Reading a designed interface: a minibinder against a GntR family transcriptional regulator

The target is a GntR family transcriptional regulator from Acidobacteriaceae, and the sequence used may be a single domain of it: MTHSLNKRKETVAIDCTMDRESFVPLYLQIKSWLLSKIEAGQLSQGDVIPSETQFTSALRVSRGTVRQALFELRLEGYLVRKKGLGTFIGLSDSNMLRDSRC
The binder is a 64-residue minibinder, which starts as: SSEALLREFEREARSDPELAELWAEYENFKRMIEERLGGERAEAFLEQLMEEFLDTYLEIKRQQ

The two are predicted to dock like this:
């Protein structure tokens, strides 16, 4: 059978449409979409997210736009980049900023 | 060494438009780290950032 999980770790499909008439910058729209997938349980801790190339191809946005979105999520603790493997939902999310959410 | 490669990357960015764009992006992300993080966490992110951008720099150079 196909085995999208077996060929390369498969990730969520990029099913959003960029709203180019919005005042919300495209990179923030990408951030919001990813956060919504995490909130919905479609991306869980340890899951790989789509690559930069998958984002630029699906959304027709620049690599700089995608890099900005993903980098900000990394700084905020939602994502971890593992060289050669991809970018993953991180082990330390925004609740770690406090800690408090045991 | 990674520091030596970074100096080469910066130097070449002065005369190569593609590398100049990459360098500007590196500097922007570096500033974001320094503005938002401190201490050991900032240091870890800066090291990771340098490695990622050096890998991209080397890939571009290989294709030239």
């Amino acid at each position: 059978m196909t085995h999208s999980l077996n060929k390369r770790k498969e990730t969520v499909a990029i099913d959003c449409t960029m709203d180019r008439e919005s005042f919300v910058p495209l990179y923030l729209q990408i951030k919001s979409w990813l956060l919504s997938k995490i909130e919905a349980g479609q991306l869980s801790q340890g899951d790989v997210i789509p690559s930069e190339t998958q984002f630029t191809s699906a959304l027709r946005v620049s690599r700089g736009t995608v890099r900005q979105a993903l980098f900000e999520l990394r700084l905020e603790g939602y994502l971890v980049r593992k060289k050669g493997l991809g970018t993953f939902i991180g082990l330390s999310d925004s609740n770690m900023l406090r800690d408090s959410r045991c | 060494s990674s520091e030596a490669l970074l100096r080469e990357f910066e130097r070449e960015a002065r005369s190569d438009p593609e590398l100049a764009e990459l360098w500007a992006e590196y500097e922007n992300f570096k500033r974001m780290i320094e503005e938002r993080l401190g201490g050991e966490r900032a240091e870890a992110f800066l090291e990771q950032l340098m490695e990622e951008f050096l890998d991209t720099y080397l890939e571009i150079k290989r294709q030239q």
Every structure and every outcome below is computed; nothing here has been measured at the bench.

What happens if the acid at position 52 of the binder becomes a base, E52R? The design ranks far worse, so the starting sequence remains the current lead. In the lead, E52 sits on the binder's third helix, where it forms a salt bridge with the target's R74 and lies against the target's R81. In the variant, the binder settles in a different pose, with R52 against the target's P25 and hydrogen-bonded to its Y27. A likely reason is charge: an arginine facing R74 and R81 would meet repulsion where the glutamate found attraction.

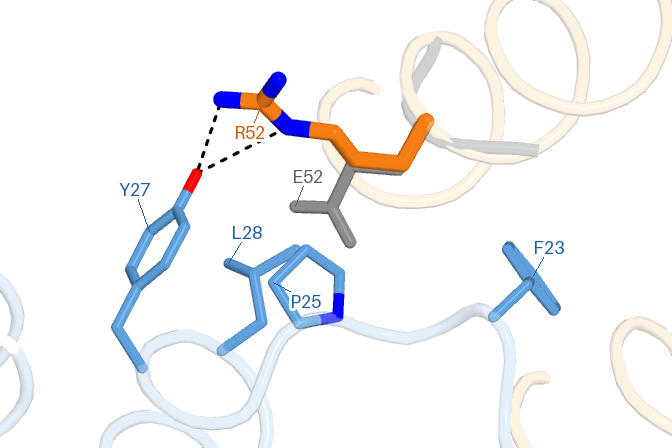
Close-up of E52R, with the old binder laid onto the new pose: old side chain gray, new one orange, and the target's F23, P25, Y27 and L28 blue. Each close-up shows one of several predicted models, with close polar atoms joined by dashes; some don't hold up in repeat predictions, and the text doesn't count them.

Next, two edits on the second helix, F29Y + R36Q: can a ring gain a hydroxyl while a nearby arginine loses its charge? Predicted binding is reduced, and the lead stays put. The lead's F29 rests against R67, Q68 and F71 of the target. Y29 keeps Q68 and F71 and adds a hydrogen bond to the backbone of Q68, but its contact with R67 is gone. At position 36, a light touch on the target's E72 and L75 shrinks to L75 alone. The lost contacts may outweigh the new hydrogen bond, though the pair can't be split into separate effects.

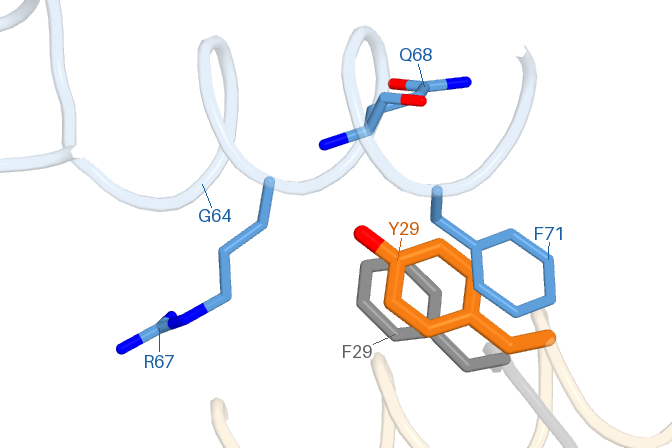
Close-up of F29Y, with the target's G64, R67, Q68 and F71.

Does position 25 of the binder, also on the second helix, accept a positive charge in E25R? It is predicted to bind far worse, and the edit is dropped. In the lead, E25 pairs with the target's R67 through a salt bridge and also lies against it. With R25, the prediction no longer settles on a dependable placement for the binder, so there are no new contacts to read. Two arginines facing each other would repel, which probably explains the loss.

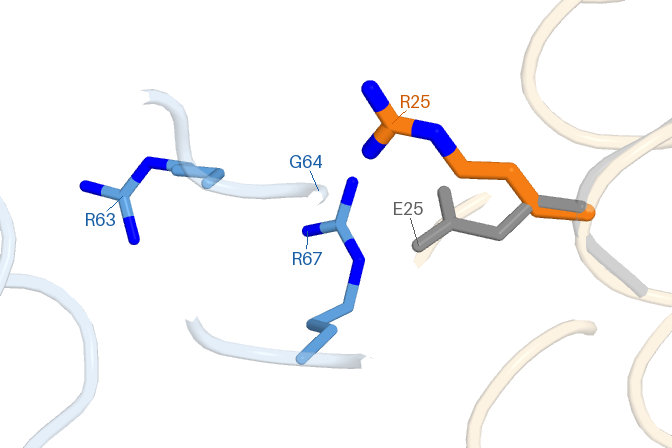
Close-up of E25R, laid onto the earlier design's pose, with the target's R63, G64 and R67.

Now take one edit on each of the two helices, M32Y + E52Q. Could a bulkier aromatic at 32 make up for a neutral side chain at 52? The pair ranks far worse, and the lead is unchanged. Before the edits, M32 nestles among the target's F71, E72 and L75, while E52 holds R74 by its charge and covers R81. Afterward, no trustworthy pose emerges. Glutamine can't form the salt bridge, which may be part of the trouble, but the tyrosine's share remains unknown.

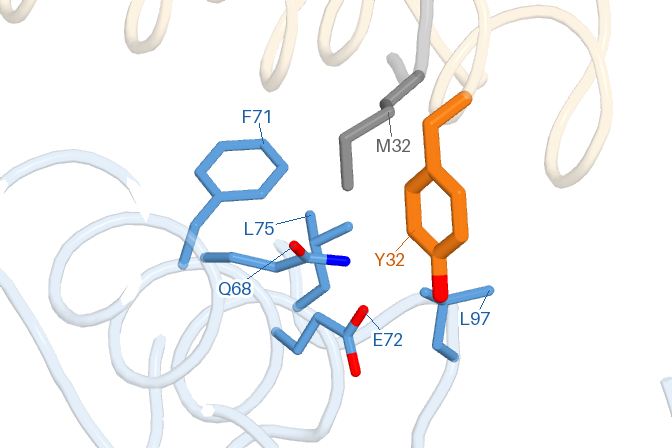
Close-up of M32Y, with the target's Q68, F71, E72, L75 and L97.

Leucine and methionine are both nonpolar and similar in size, so does it matter which one sits at position 49, as in L49M? Predicted affinity is lower, and L49 stays. Both side chains rest against the target's F71 from the third helix, so the direct contact survives. The difference shows up elsewhere: the binder shifts, M32 loses its contacts with the target's E72 and L75, and D55 loses its salt bridge with K83. Perhaps the longer, more flexible methionine fits less neatly here, with the cost falling on its neighbors.

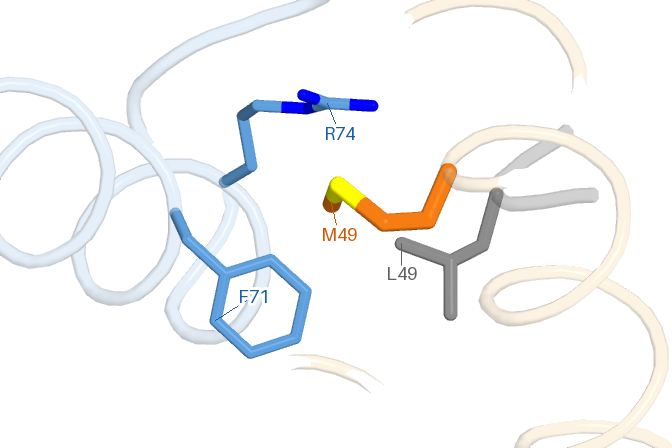
Close-up of L49M, with the target's F71 and R74.

Near the end of the second helix, what does a full reversal of charge do in R36E? Predicted binding is essentially unchanged, and the edit isn't carried forward. The lead's R36 only grazes the target's E72 and L75. E36 lies more firmly against L75, while the binder's E25 loses its packing against R67 but not its salt bridge. The gain and the loss may roughly cancel, and the slight original contact suggests that little depended on this arginine's charge.

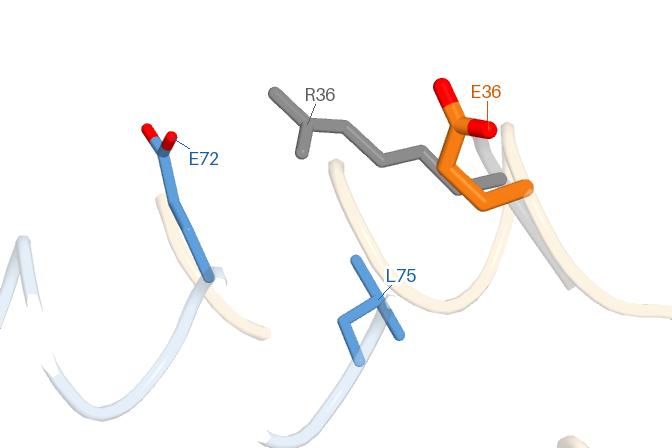
Close-up of R36E, with the target's E72 and L75.

Tyrosine returns at position 29 with a different partner: F29Y + D55N. Does the ring do better when the second change is on the third helix? The design ranks worse, and neither edit is kept. This time Y29 holds all three of phenylalanine's contacts, R67, Q68 and F71, and adds a hydrogen bond to the backbone of Q68. At position 55, however, the salt bridge between D55 and the target's K83 gives way to a faint touch from N55. Losing that charge pairing is a plausible contributor, since asparagine is neutral, but the two edits were only tested together.

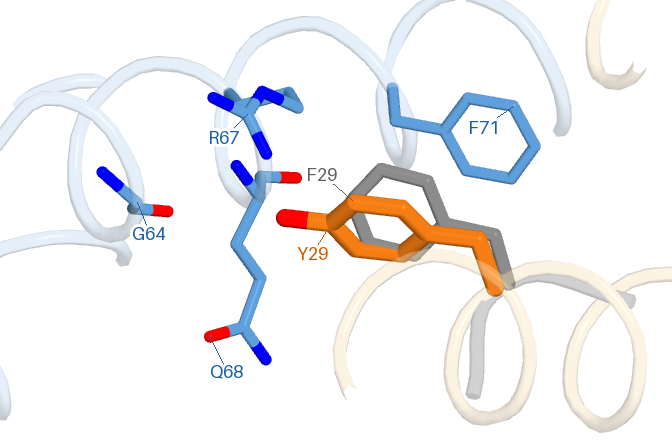
Close-up of F29Y, with the target's G64, R67, Q68 and F71.

What if the acid at 55 is kept but lengthened, alongside a neutral residue at 36, in R36Q + D55E? Predicted binding is unchanged, so the current lead holds its place. Q36 keeps only a light touch on the target's L75. E55 leaves K83 and forms a salt bridge with R81 instead, and the binder's E59 gains one with the target's R63. Because glutamate carries the same charge as aspartate, it can still find a basic partner, which may be why nothing is lost overall.

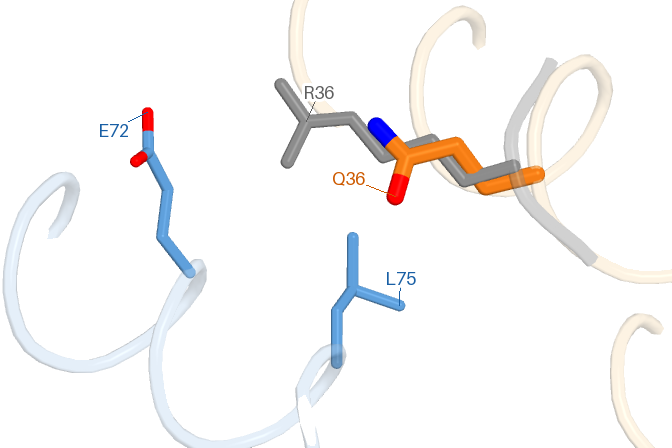
Close-up of R36Q, with the target's E72 and L75.

Could a large aromatic surface replace the charge at position 52, as in E52W? The answer is a lower predicted affinity, and E52 is retained. W52 lies across the target's R67 and R81, but the salt bridge with R74 is gone. The pose shifts as well: the neighboring E51 picks up a salt bridge with R81, while E25 no longer packs against R67. The broad, uncharged ring seems unable to make up for the lost pairing with R74, even with a nearby acid partly stepping in.

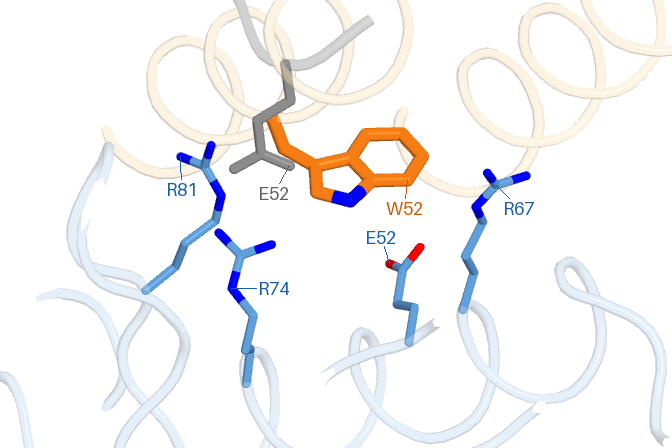
Close-up of E52W, with the target's E52, R67, R74 and R81.

Consider neutral side chains at two positions at once, R36N + E52Q. Is polarity without charge enough? This version is predicted to bind far worse, and the lead carries on as before. The arginine at 36 had only slight contact with the target's E72 and L75, whereas E52 had its salt bridge with R74 and its packing on R81. The variant yields no reliable pose, so its contacts can't be compared. The missing negative charge at 52 is the likelier culprit, given how little R36 was touching, but the pairing leaves that unproven.

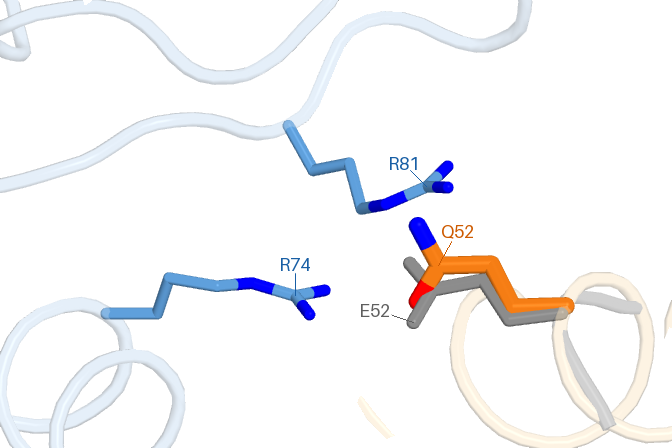
Close-up of E52Q, laid onto the earlier design's pose, with the target's R74 and R81.

How much does the binder rely on having any side chain at all at position 49? L49G puts that to the test, and it ranks far worse; the leucine remains. In the lead, L49 covers the target's F71. Glycine has no side chain to offer, and the predicted complex loses its definition altogether. The simplest inference is that an uncovered F71 leaves a gap in the nonpolar part of the interface.

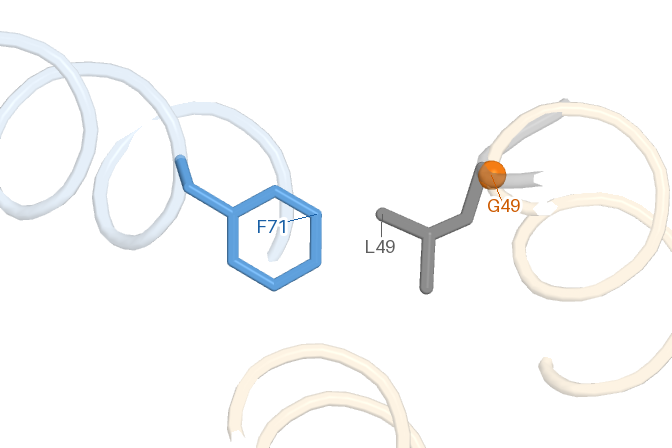
Close-up of L49G, laid onto the earlier design's pose, with the target's F71.

Position 29 faces both an arginine and a phenylalanine of the target. Would an acid there, F29D, profit from the arginine? Predicted binding is greatly reduced, and F29 stays in the lead. D29 does form a salt bridge with R67 and still touches F71, but contact with Q68 disappears from this position. The pose shifts too: M32 trades L75 for Q68, and E52 no longer lies against R81. A small charged group probably covers this patch less well than a broad aromatic ring, so the new salt bridge doesn't pay for the change.

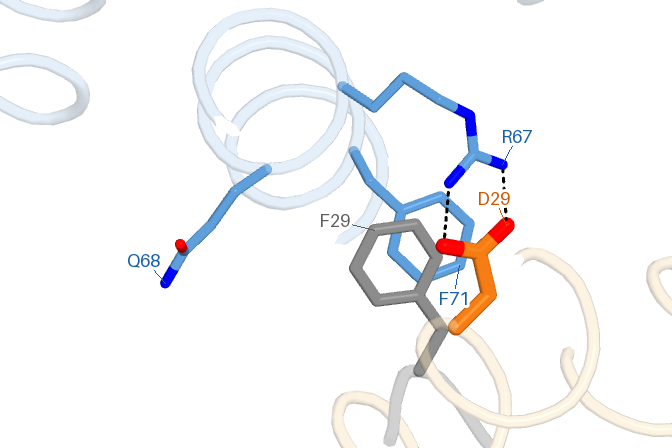
Close-up of F29D, with the target's R67, Q68 and F71.

What about two positions at the fringe of the contact, N28D + Q48G? The result ranks far worse, and both original residues remain. N28 had brushed the target's Q68, and Q48 had brushed R74 and R81; after the edits, neither position has a lasting contact. Meanwhile the binder's F53 gains packing against R67. Such small losses don't account for so large a drop, and the contacts offer no better explanation.

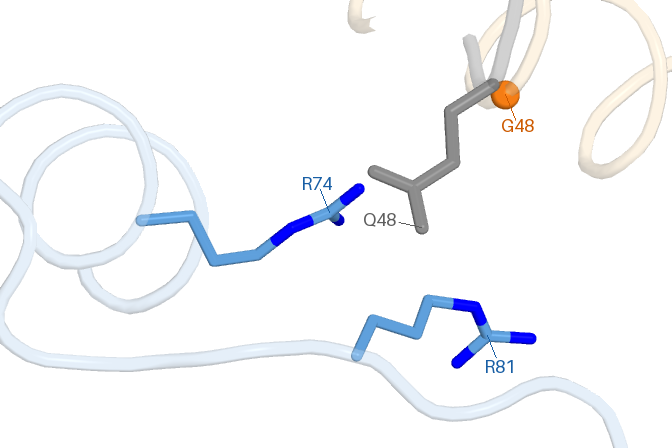
Close-up of Q48G, with the target's R74 and R81.

On the third helix, can a hydroxyl be added to the ring at 45 while the acid at 55 grows longer, in F45Y + D55E? Predicted affinity is lower, and the current lead doesn't change. F45 had covered both R74 and L75 of the target; Y45 keeps only L75. E55 now merely brushes K83, where D55 had formed a salt bridge. Either weakened contact could contribute, and the combination doesn't say which matters more.

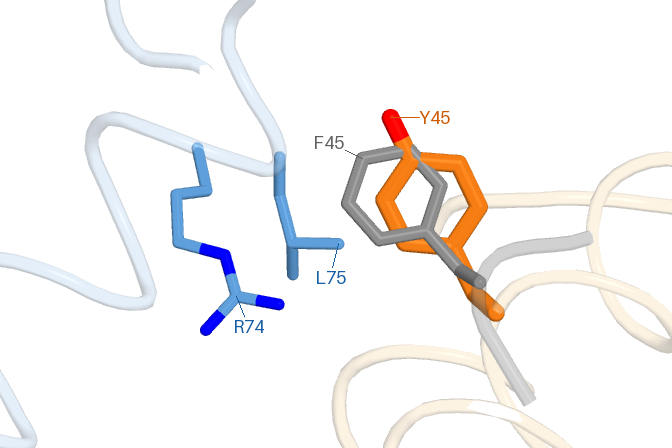
Close-up of F45Y, with the target's R74 and L75.

Does position 45 need bulk, or will any nonpolar side chain do, as in F45V? The valine version is predicted to bind worse, and it is set aside. Where F45 lies against the target's R74 and L75, V45 makes only a glancing contact with L75. Valine is nonpolar but much smaller, so it probably doesn't reach far enough to cover the same surface.

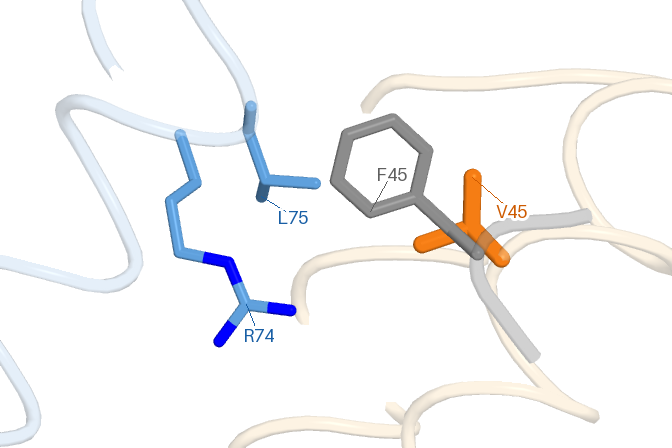
Close-up of F45V, with the target's R74 and L75.

Suppose position 45 takes a long, flexible nonpolar chain while position 48 gains a negative charge: F45M + Q48E. This pair ranks better, and it becomes the current lead. M45 stays against the target's L75, though without phenylalanine's contact with R74. E48 takes up R74 itself, turning the light touch of Q48 into a salt bridge. The added charge pairing is a reasonable explanation for the gain, but the edits arrived together, so neither can claim it alone.

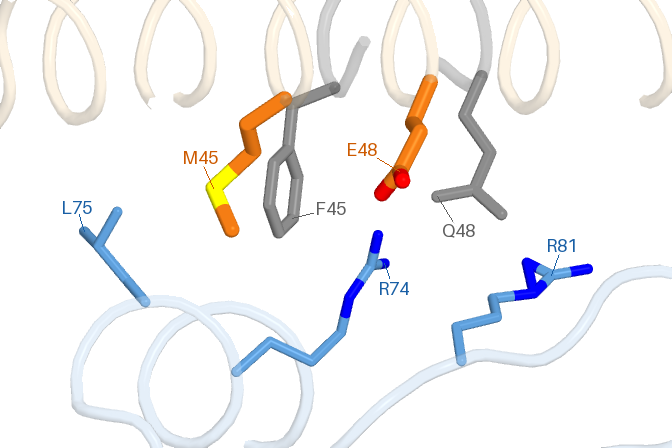
Close-up of F45M and Q48E, with the target's R74, L75 and R81.

With M45 and E48 in place, what does a nonpolar residue do farther along the third helix, in T56L? Predicted binding is improved again, and L56 joins the lead. T56 had no lasting contact with the target, whereas L56 rests against R67. Leucine's larger nonpolar side chain can lie along the carbon portion of the arginine, which probably accounts for the benefit.

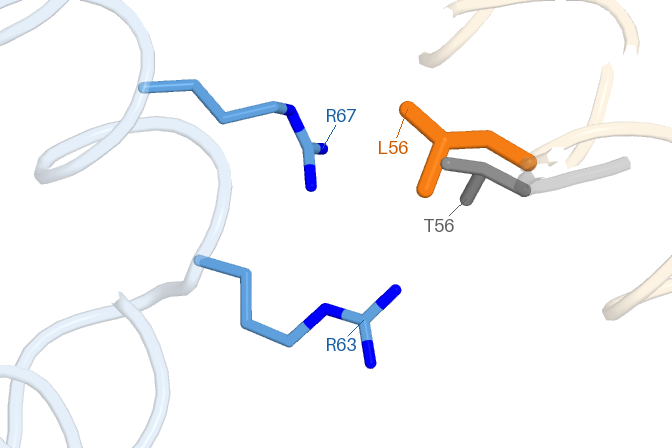
Close-up of T56L, with the target's R63 and R67.

That last version is the best of all, ranking far better than the starting design, with F45M, Q48E and T56L as its changes: SSEALLREFEREARSDPELAELWAEYENFKRMIEERLGGERAEAMLEELMEEFLDLYLEIKRQQ

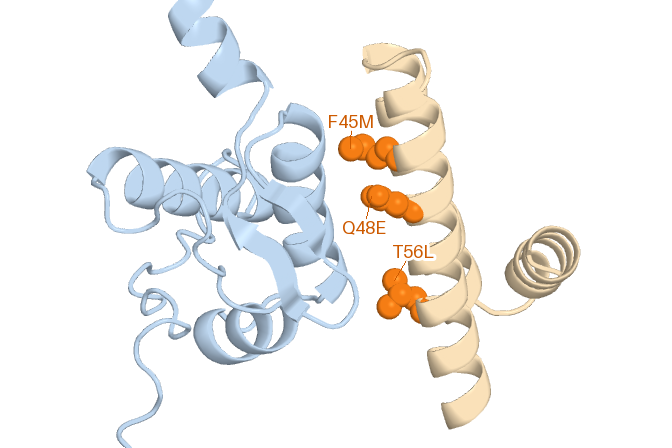
The whole final complex, with the target pale blue, the binder pale orange, and the side chains that differ from the start shown as orange spheres.

Taken together, the predictions favor a binder that joins a nonpolar center to a set of acids. At the center is the target's F71, covered by the binder's F29, M32, I33 and L49. Position 29 favors phenylalanine: aspartate ranks far worse alone, and tyrosine appears only in losing pairs. Position 49 favors leucine, since methionine is worse and glycine much worse. At 45, next to the target's L75, valine looks too small; methionine does well alongside E48, while tyrosine's poor showing came with a second edit.

Around that center, the target's R67, R74, R81 and K83 call for negative charge. Arginine at binder position 25 or 52 is strongly disfavored, and tryptophan at 52 is no substitute for glutamate. Glutamine at 52 fails in both of its pairings, though never tested alone. E48 suits R74 in the improved pair. An acid at 55 looks useful, but aspartate and glutamate can't be cleanly ranked. Position 36 is more forgiving, as even a reversed charge leaves the prediction level. Finally, L56 shows that a nonpolar side chain can also help beside an arginine, here R67, when it fills a spot that had no contact before.